Researcher: The target is large ribosomal subunit protein bL25 from Candidatus Erwinia haradaeae: MFIIHAESRKTYGTGSSRRLRRADKLPAIIYGRKITPWPIMLNQDLIMNIQSKIHFYKEILTIIIDGTEIPVKVHAIQRHPFKDKLQHIDFIRME

The starting antibody Fv, numbered sequentially along each chain, is: VH: EVQLLESGGGLVQPGGSLRLSCAASGFSVDDYWMAWVRQAPGKGLEWVSLLDVDDGEPYYADSVKGRFTISRDNSKNTLFLQMNRLRVEDTAVYFCVRLVLSKEDGEELWGRGTLVTVSS VL: DIQMTQSPSTLSASVGDRVTMTCRASQTIILALAWYQQKPGKAPKLLIYQASNLLSGIPSRFSGSGSGTEFTLTISSLQPDDVATYYCQQDYKKSTFGLGTKVEIK

Co-folded model of the target and the binder:
Amino acid sequence: MFIIHAESRKTYGTGSSRRLRRADKLPAIIYGRKITPWPIMLNQDLIMNIQSKIHFYKEILTIIIDGTEIPVKVHAIQRHPFKDKLQHIDFIRME
Amino acid sequence: EVQLLESGGGLVQPGGSLRLSCAASGFSVDDYWMAWVRQAPGKGLEWVSLLDVDDGEPYYADSVKGRFTISRDNSKNTLFLQMNRLRVEDTAVYFCVRLVLSKEDGEELWGRGTLVTVSS
Amino acid sequence: DIQMTQSPSTLSASVGDRVTMTCRASQTIILALAWYQQKPGKAPKLLIYQASNLLSGIPSRFSGSGSGTEFTLTISSLQPDDVATYYCQQDYKKSTFGLGTKVEIK
Repeated sequence: MFIIHAESRKTYGTGSSRRLRRADKLPAIIYGRKITPWPIMLNQDLIMNIQSKIHFYKEILTIIIDGTEIPVKVHAIQRHPFKDKLQHIDFIRME
Repeated sequence: EVQLLESGGGLVQPGGSLRLSCAASGFSVDDYWMAWVRQAPGKGLEWVSLLDVDDGEPYYADSVKGRFTISRDNSKNTLFLQMNRLRVEDTAVYFCVRLVLSKEDGEELWGRGTLVTVSS
Repeated sequence: DIQMTQSPSTLSASVGDRVTMTCRASQTIILALAWYQQKPGKAPKLLIYQASNLLSGIPSRFSGSGSGTEFTLTISSLQPDDVATYYCQQDYKKSTFGLGTKVEIK
């Protein structure tokens, strides 16, 4: 089971995501279950280490934000076509 | 309505040069990763070049590195591919592609393509 | 680089047939596989991402499966509109495409 610590993002949108990637943070978003989408940021290196494992994609993950636990699954990942770098992750709520 | 329209293809002799244009509408080329992808007649797809909007760096396939240059003109909302020292193996339909980095950015967008033929 | 091998090169079937084509990666790409449809004179159109996720607006007769190195695109009931060449693409590392499977109606 994967437990991932994340931080809320204060800003949202394409420009905000670009600034995070320049700072080697990994922008992401949590959505689904008719709940307001929650923009977050993750540690690029930590996620890079686990994203090669099939269970990261198939299992329900726990994201921890400000003490709140959110069960999610990986819905989509965007990667750089020329570099070994993650660009963005979409998570979908399980509950 | 978002669209990409390529132009500038044509017949050129080996060793020649050609400049492709990709006019964008409905969005700004400065906000997205923009790429060129080519397809030789009856063959598969090949990434040619990418302009990474995050760091402003261009990327190229090894087969075109040093001969092709990707650029953009934000005032014309247009992406370019300058192709120098063209070879017969560069013959292909060239597609302009807008990449998305998240679902929040919309969908991947392809132009109609422009044909480049390199032949003596 | 990760090479993508598609089979068969050409597939002929009748309207209504279940059609299956495969894509094999030279090393594991986990689930990082997309399927594209391309009709003559047109740009490729994305059908499936992350091996099995059907893009909105794509008919439900299309489905994808597989993980690791072996992936399958299935058309449950072939329609005339499905005549096209189908490409797989990996985006796990330095994105690459297969050479395609041409689907024809006999």

Modeller: All structures and binding effects here are computed, and none has been tested experimentally.

Researcher: Does D to N at heavy position 30, with D to E at light 91, make a weaker or stronger partner?

Modeller: Neither, by prediction. Heavy 30, in CDR-H1, hydrogen-bonds to target R18 through its backbone, which the edit preserves. In CDR-L3, light E91 loses the salt bridge to target R79, with no evident net cost. The start remains the incumbent.

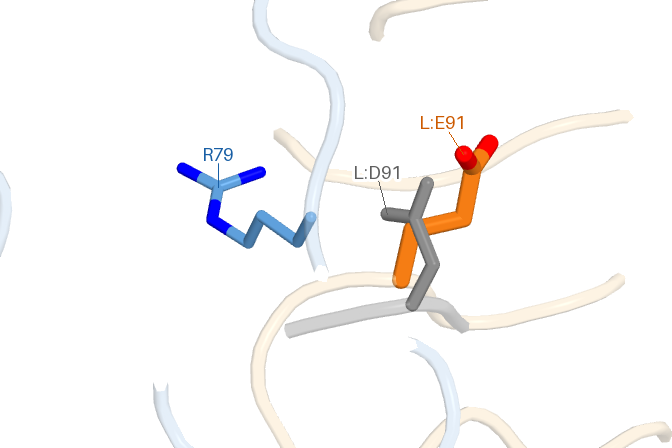
D to E at light 91 beside R79, with old side chains gray, new ones orange and target residues blue. In every panel, a dashed line is a polar contact in that particular model; the description keeps to bonds found in a majority of the models.

Researcher: Is D to N at heavy 52, with Y to Q at light 92, predicted to bind better?

Modeller: No, far worse. Heavy D52 in CDR-H2 hydrogen-bonded to target H80, and light Y92 in CDR-L3 lay against target S52. The new design has no reliable pose, so I cannot apportion blame.

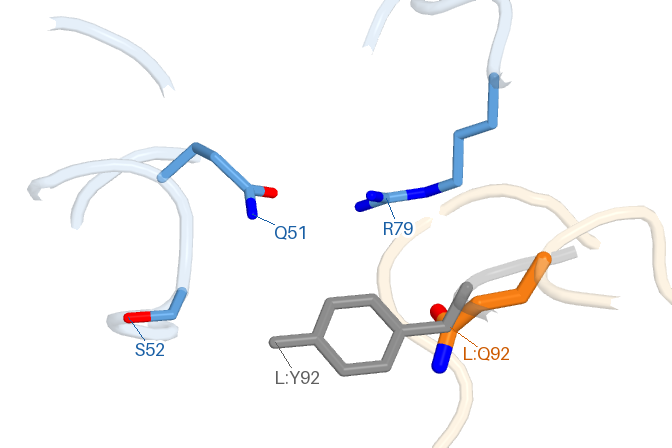
Y to Q at light 92, with target Q51, S52 and R79.

Researcher: With L to K at heavy 99 and L to F at heavy 101, does CDR-H3 hold on differently?

Modeller: Not really, in the model. Heavy 99 only grazes target P81 either way. Heavy F101 adds target Q78 to the leucine's Q87 contact, but heavy W33 leaves P81. Neither edit stays.

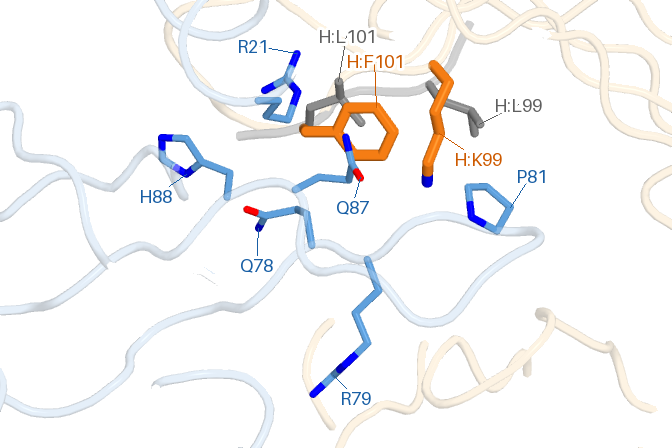
L to K at heavy 99 and L to F at heavy 101, near target Q78, P81 and Q87.

Researcher: Is the target bound less tightly after I to F at light 30 and S to H at light 95?

Modeller: No, more tightly, the prediction says. In CDR-L1, light F30 retains target S52, I54 and Y57 and adds K53. In CDR-L3, light H95 rests against target R79 as well as P81. Either ring could help by covering more surface. This becomes the incumbent.

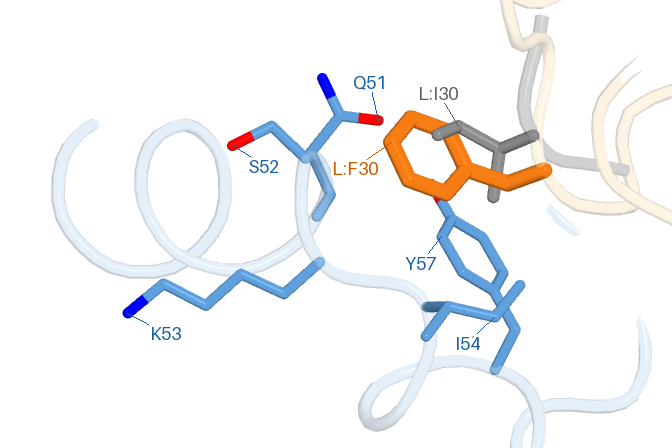
I to F at light 30, with target S52, K53, I54 and Y57.

Researcher: Is V to A at heavy 100 weakening or strengthening?

Modeller: Strengthening, by prediction, so it carries forward. The valine only brushed target Q78, while the alanine's backbone hydrogen-bonds to Q87. Heavy W33 and D52 also reach target K85. Perhaps the smaller side chain lets CDR-H3 settle better.

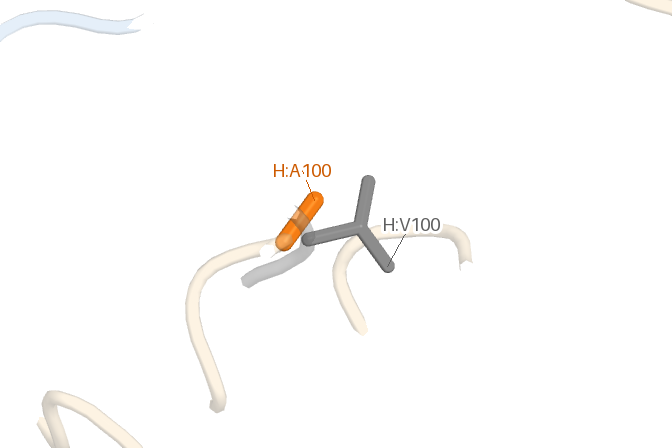
V to A at heavy 100, with no target residue near enough to draw.

Researcher: Is D to T at heavy 105 predicted to be better?

Modeller: No, comparable. This CDR-H3 position makes no lasting target contact with either side chain, so the incumbent stands.

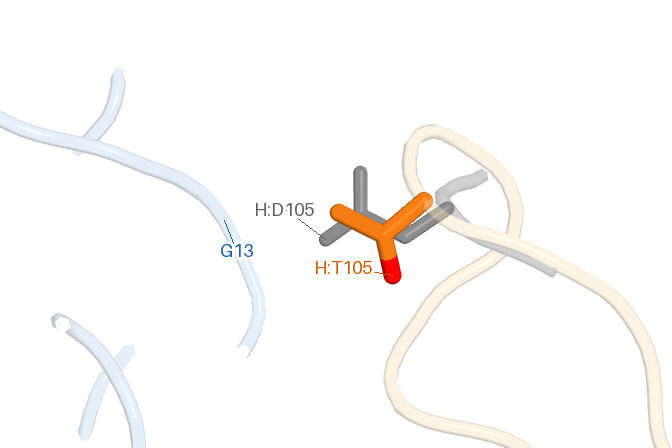
D to T at heavy 105, with target G13.

Researcher: If we swap K to P at both heavy 103 and light 94, does the hold change?

Modeller: The modelled hold is much the same. In CDR-H3, heavy P103 meets target H88, where lysine skimmed D90. In CDR-L3, light P94 adds target K83 to its F82 contact, but heavy W33 and D52 lose K85. Neither proline is kept.

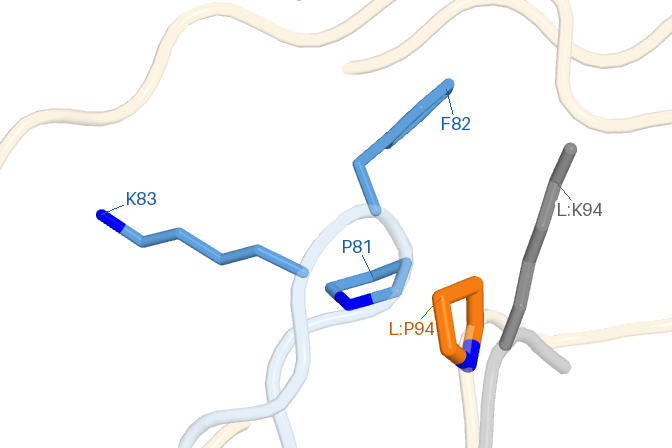
K to P at light 94, with target P81, F82 and K83.

Researcher: Does binding loosen after L to Y at heavy 50 and K to S at heavy 103?

Modeller: No, it is predicted to be equally tight. In CDR-H2, heavy L50 touched target H80, P81 and F82, whereas tyrosine keeps only F82. Heavy S103 gains a hydrogen bond to target D90, possibly compensating. The incumbent stays.

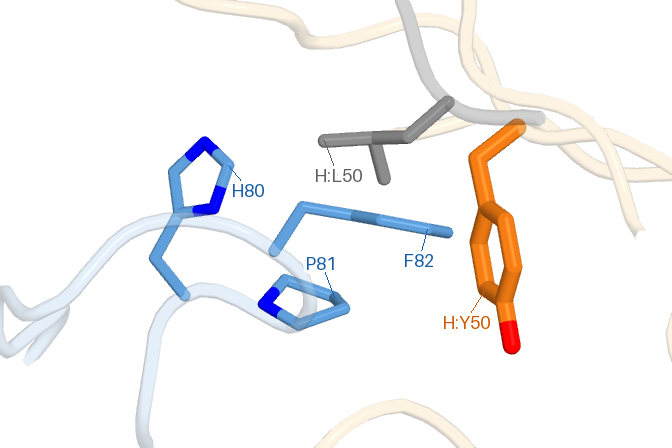
L to Y at heavy 50, with target H80, P81 and F82.

Researcher: Does E to P at heavy 104 give a weaker or stronger partner?

Modeller: Apparently neither, going by the model. This CDR-H3 residue goes from grazing target I29 and P37 to grazing Q78, so probably little depends on it. We keep glutamate.

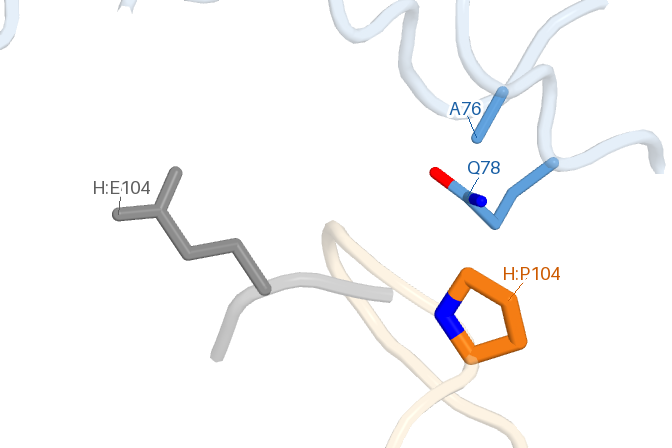
E to P at heavy 104 near target A76 and Q78, with the old binder overlaid on the new pose.

Researcher: Is L to E at heavy 101, with Q to L at light 50, predicted to bind better?

Modeller: Yes, and it becomes the incumbent. Both old residues made only glancing contact. Heavy E101 hydrogen-bonds to target S17, forms a salt bridge with R21 and lies against Q87 and H88. In CDR-L2, light L50 settles onto target V74 and H75. Charge pairing and nonpolar packing are both plausible causes.

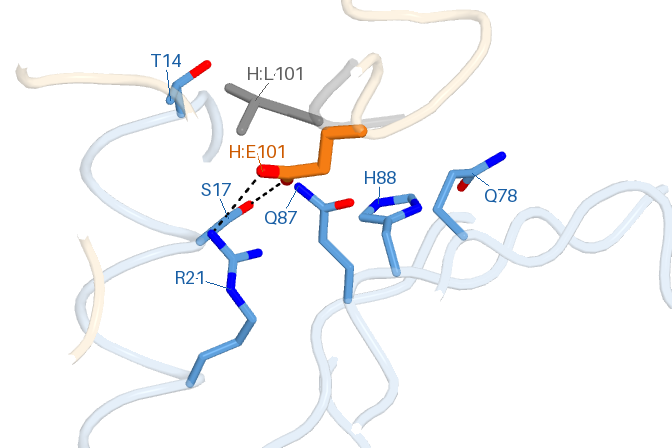
L to E at heavy 101, with target S17, R21, Q87 and H88.

Researcher: With K to P at heavy 103 and Y to F at light 49, is the grip different?

Modeller: No real change is expected. Proline, lacking a backbone NH, gives up the backbone hydrogen bond to target D90 and touches A76. In the framework, light F49 lacks the hydroxyl to bond with target H75 but still contacts H75 and A76. Both bonds look dispensable, though the incumbent stays.

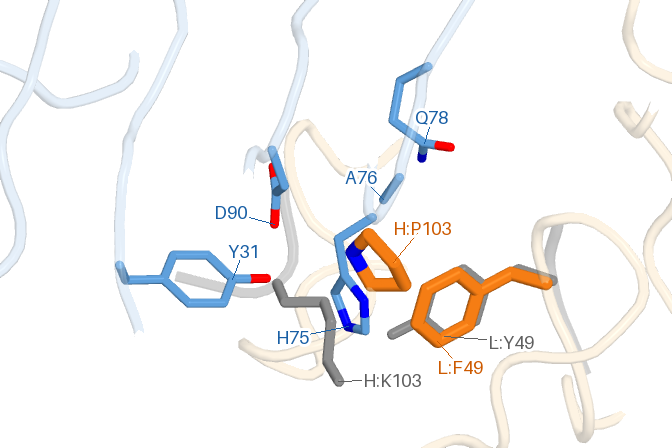
K to P at heavy 103 and Y to F at light 49, with target H75, A76 and D90.

Researcher: Is the target bound less tightly after L to N at heavy 99 and F to L at light 30?

Modeller: Yes, less tightly in the model. Heavy 99, which in the incumbent rests on target P81, loses that nonpolar contact, and light L30 no longer reaches target K53. Either could contribute, and both edits are dropped.

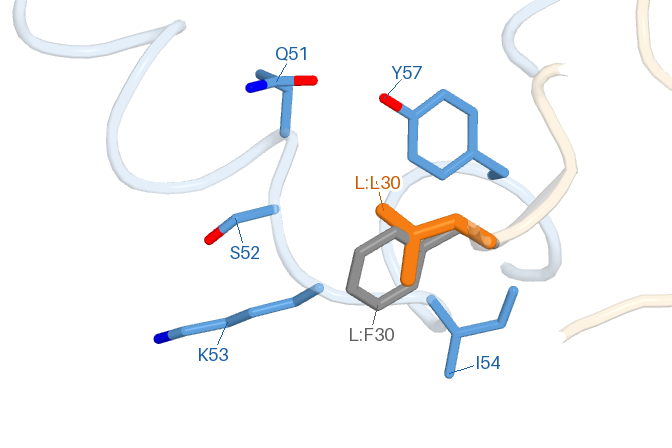
F to L at light 30, with target S52, K53, I54 and Y57.

Researcher: Is F to N at light 30, alone, weaker or stronger?

Modeller: Neither, the model suggests. Asparagine also loses target K53, but keeps I54 and Y57 and hydrogen-bonds to the S52 backbone. The ring therefore seems inessential, although the incumbent retains it.

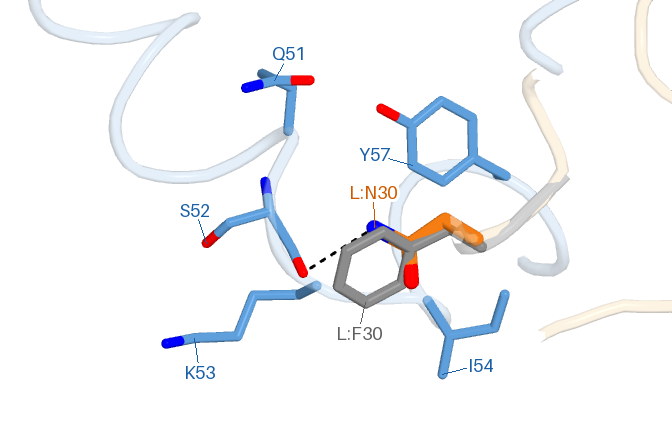
F to N at light 30, with target S52, I54 and Y57.

Researcher: Is reverting H to S at light 95 predicted to be better?

Modeller: No, worse. Serine keeps the packing and backbone bond with target P81, but loses histidine's packing on R79 and hydrogen bond to its backbone. Light D91 also loses its backbone bond to R79. This isolates histidine as useful, probably for securing R79, and it stays.

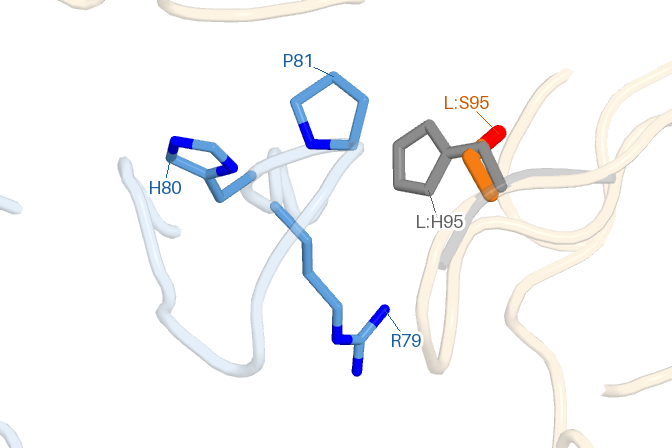
H to S at light 95, with target R79, H80 and P81.

Researcher: If we combine H to S at light 95 with K to P at heavy 103, does the hold differ?

Modeller: Yes, the incumbent's predicted hold weakens. Light 95 again loses target R79, while heavy P103 trades D90 for A76. Proline was tolerated in other designs, so serine is the likelier cause.

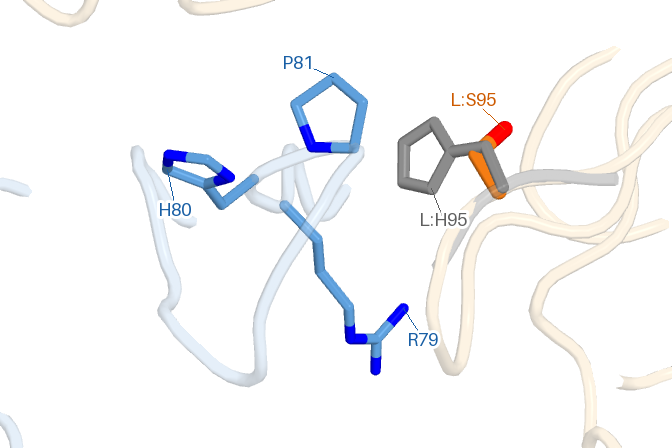
H to S at light 95 in the paired design, with target R79, H80 and P81.

Researcher: Does binding loosen after D to E at light 91 and Y to G at light 92?

Modeller: Yes, the predicted loss is large. Light E91 keeps a backbone bond to target R79 but no salt bridge, and light G92 abandons target S52. Heavy E101 also loses its bridge to R21. Glutamate at 91 was tolerated earlier, which casts suspicion on removing the tyrosine, perhaps because glycine makes the loop more flexible.

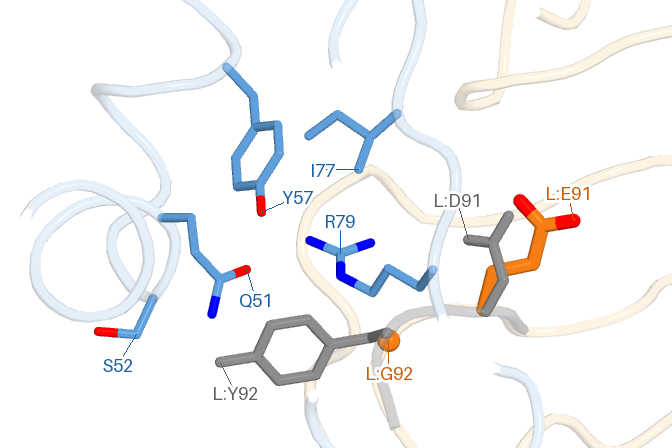
D to E at light 91 and Y to G at light 92, with target S52, Y57 and R79.

Researcher: Do D to A at heavy 30 and E to F at heavy 101 make a weaker or stronger partner?

Modeller: Neither, as predicted here. Heavy A30 loses the backbone bond to target R18. Heavy F101 exchanges the S17 and R21 bonds for packing on Q78, retaining Q87. So glutamate's charge seems optional, and the incumbent stands.

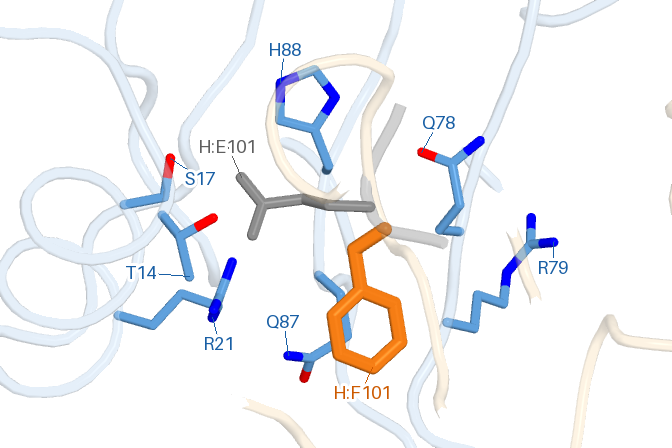
E to F at heavy 101, with target S17, R21, Q78 and Q87.

Researcher: Which design is best overall?

Modeller: The one carrying heavy A100 and E101 with light F30, L50 and H95. It has a confidently modelled interface and is predicted to bind far better than the start: VH: EVQLLESGGGLVQPGGSLRLSCAASGFSVDDYWMAWVRQAPGKGLEWVSLLDVDDGEPYYADSVKGRFTISRDNSKNTLFLQMNRLRVEDTAVYFCVRLAESKEDGEELWGRGTLVTVSS VL: DIQMTQSPSTLSASVGDRVTMTCRASQTIFLALAWYQQKPGKAPKLLIYLASNLLSGIPSRFSGSGSGTEFTLTISSLQPDDVATYYCQQDYKKHTFGLGTKVEIK

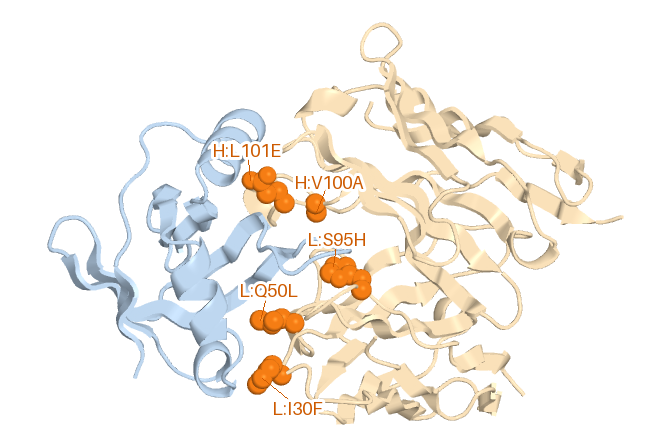
The final complex, with target pale blue, binder pale orange and changed side chains as orange spheres.

Researcher: What does this target want from a binder?

Modeller: The predictions favor enclosing target R79 through K85, with histidine at light 95, small alanine at heavy 100, and aromatic or nonpolar packing from heavy W33, W47, L50 and Y59. Heavy D52, D54 and D55 supply negative charge for target R21, K83 and K85. Heavy 101 accepts glutamate or phenylalanine.

On the light chain, phenylalanine or asparagine at 30 suits target S52, I54 and Y57, and leucine at 50 covers V74 and H75. Heavy 103 to 105 tolerate changes without improving.

The predictions argue against serine at light 95. They also caution against replacing light Y92, neutralizing heavy D52, or pairing heavy N99 with light L30, though none of those edits is tested alone.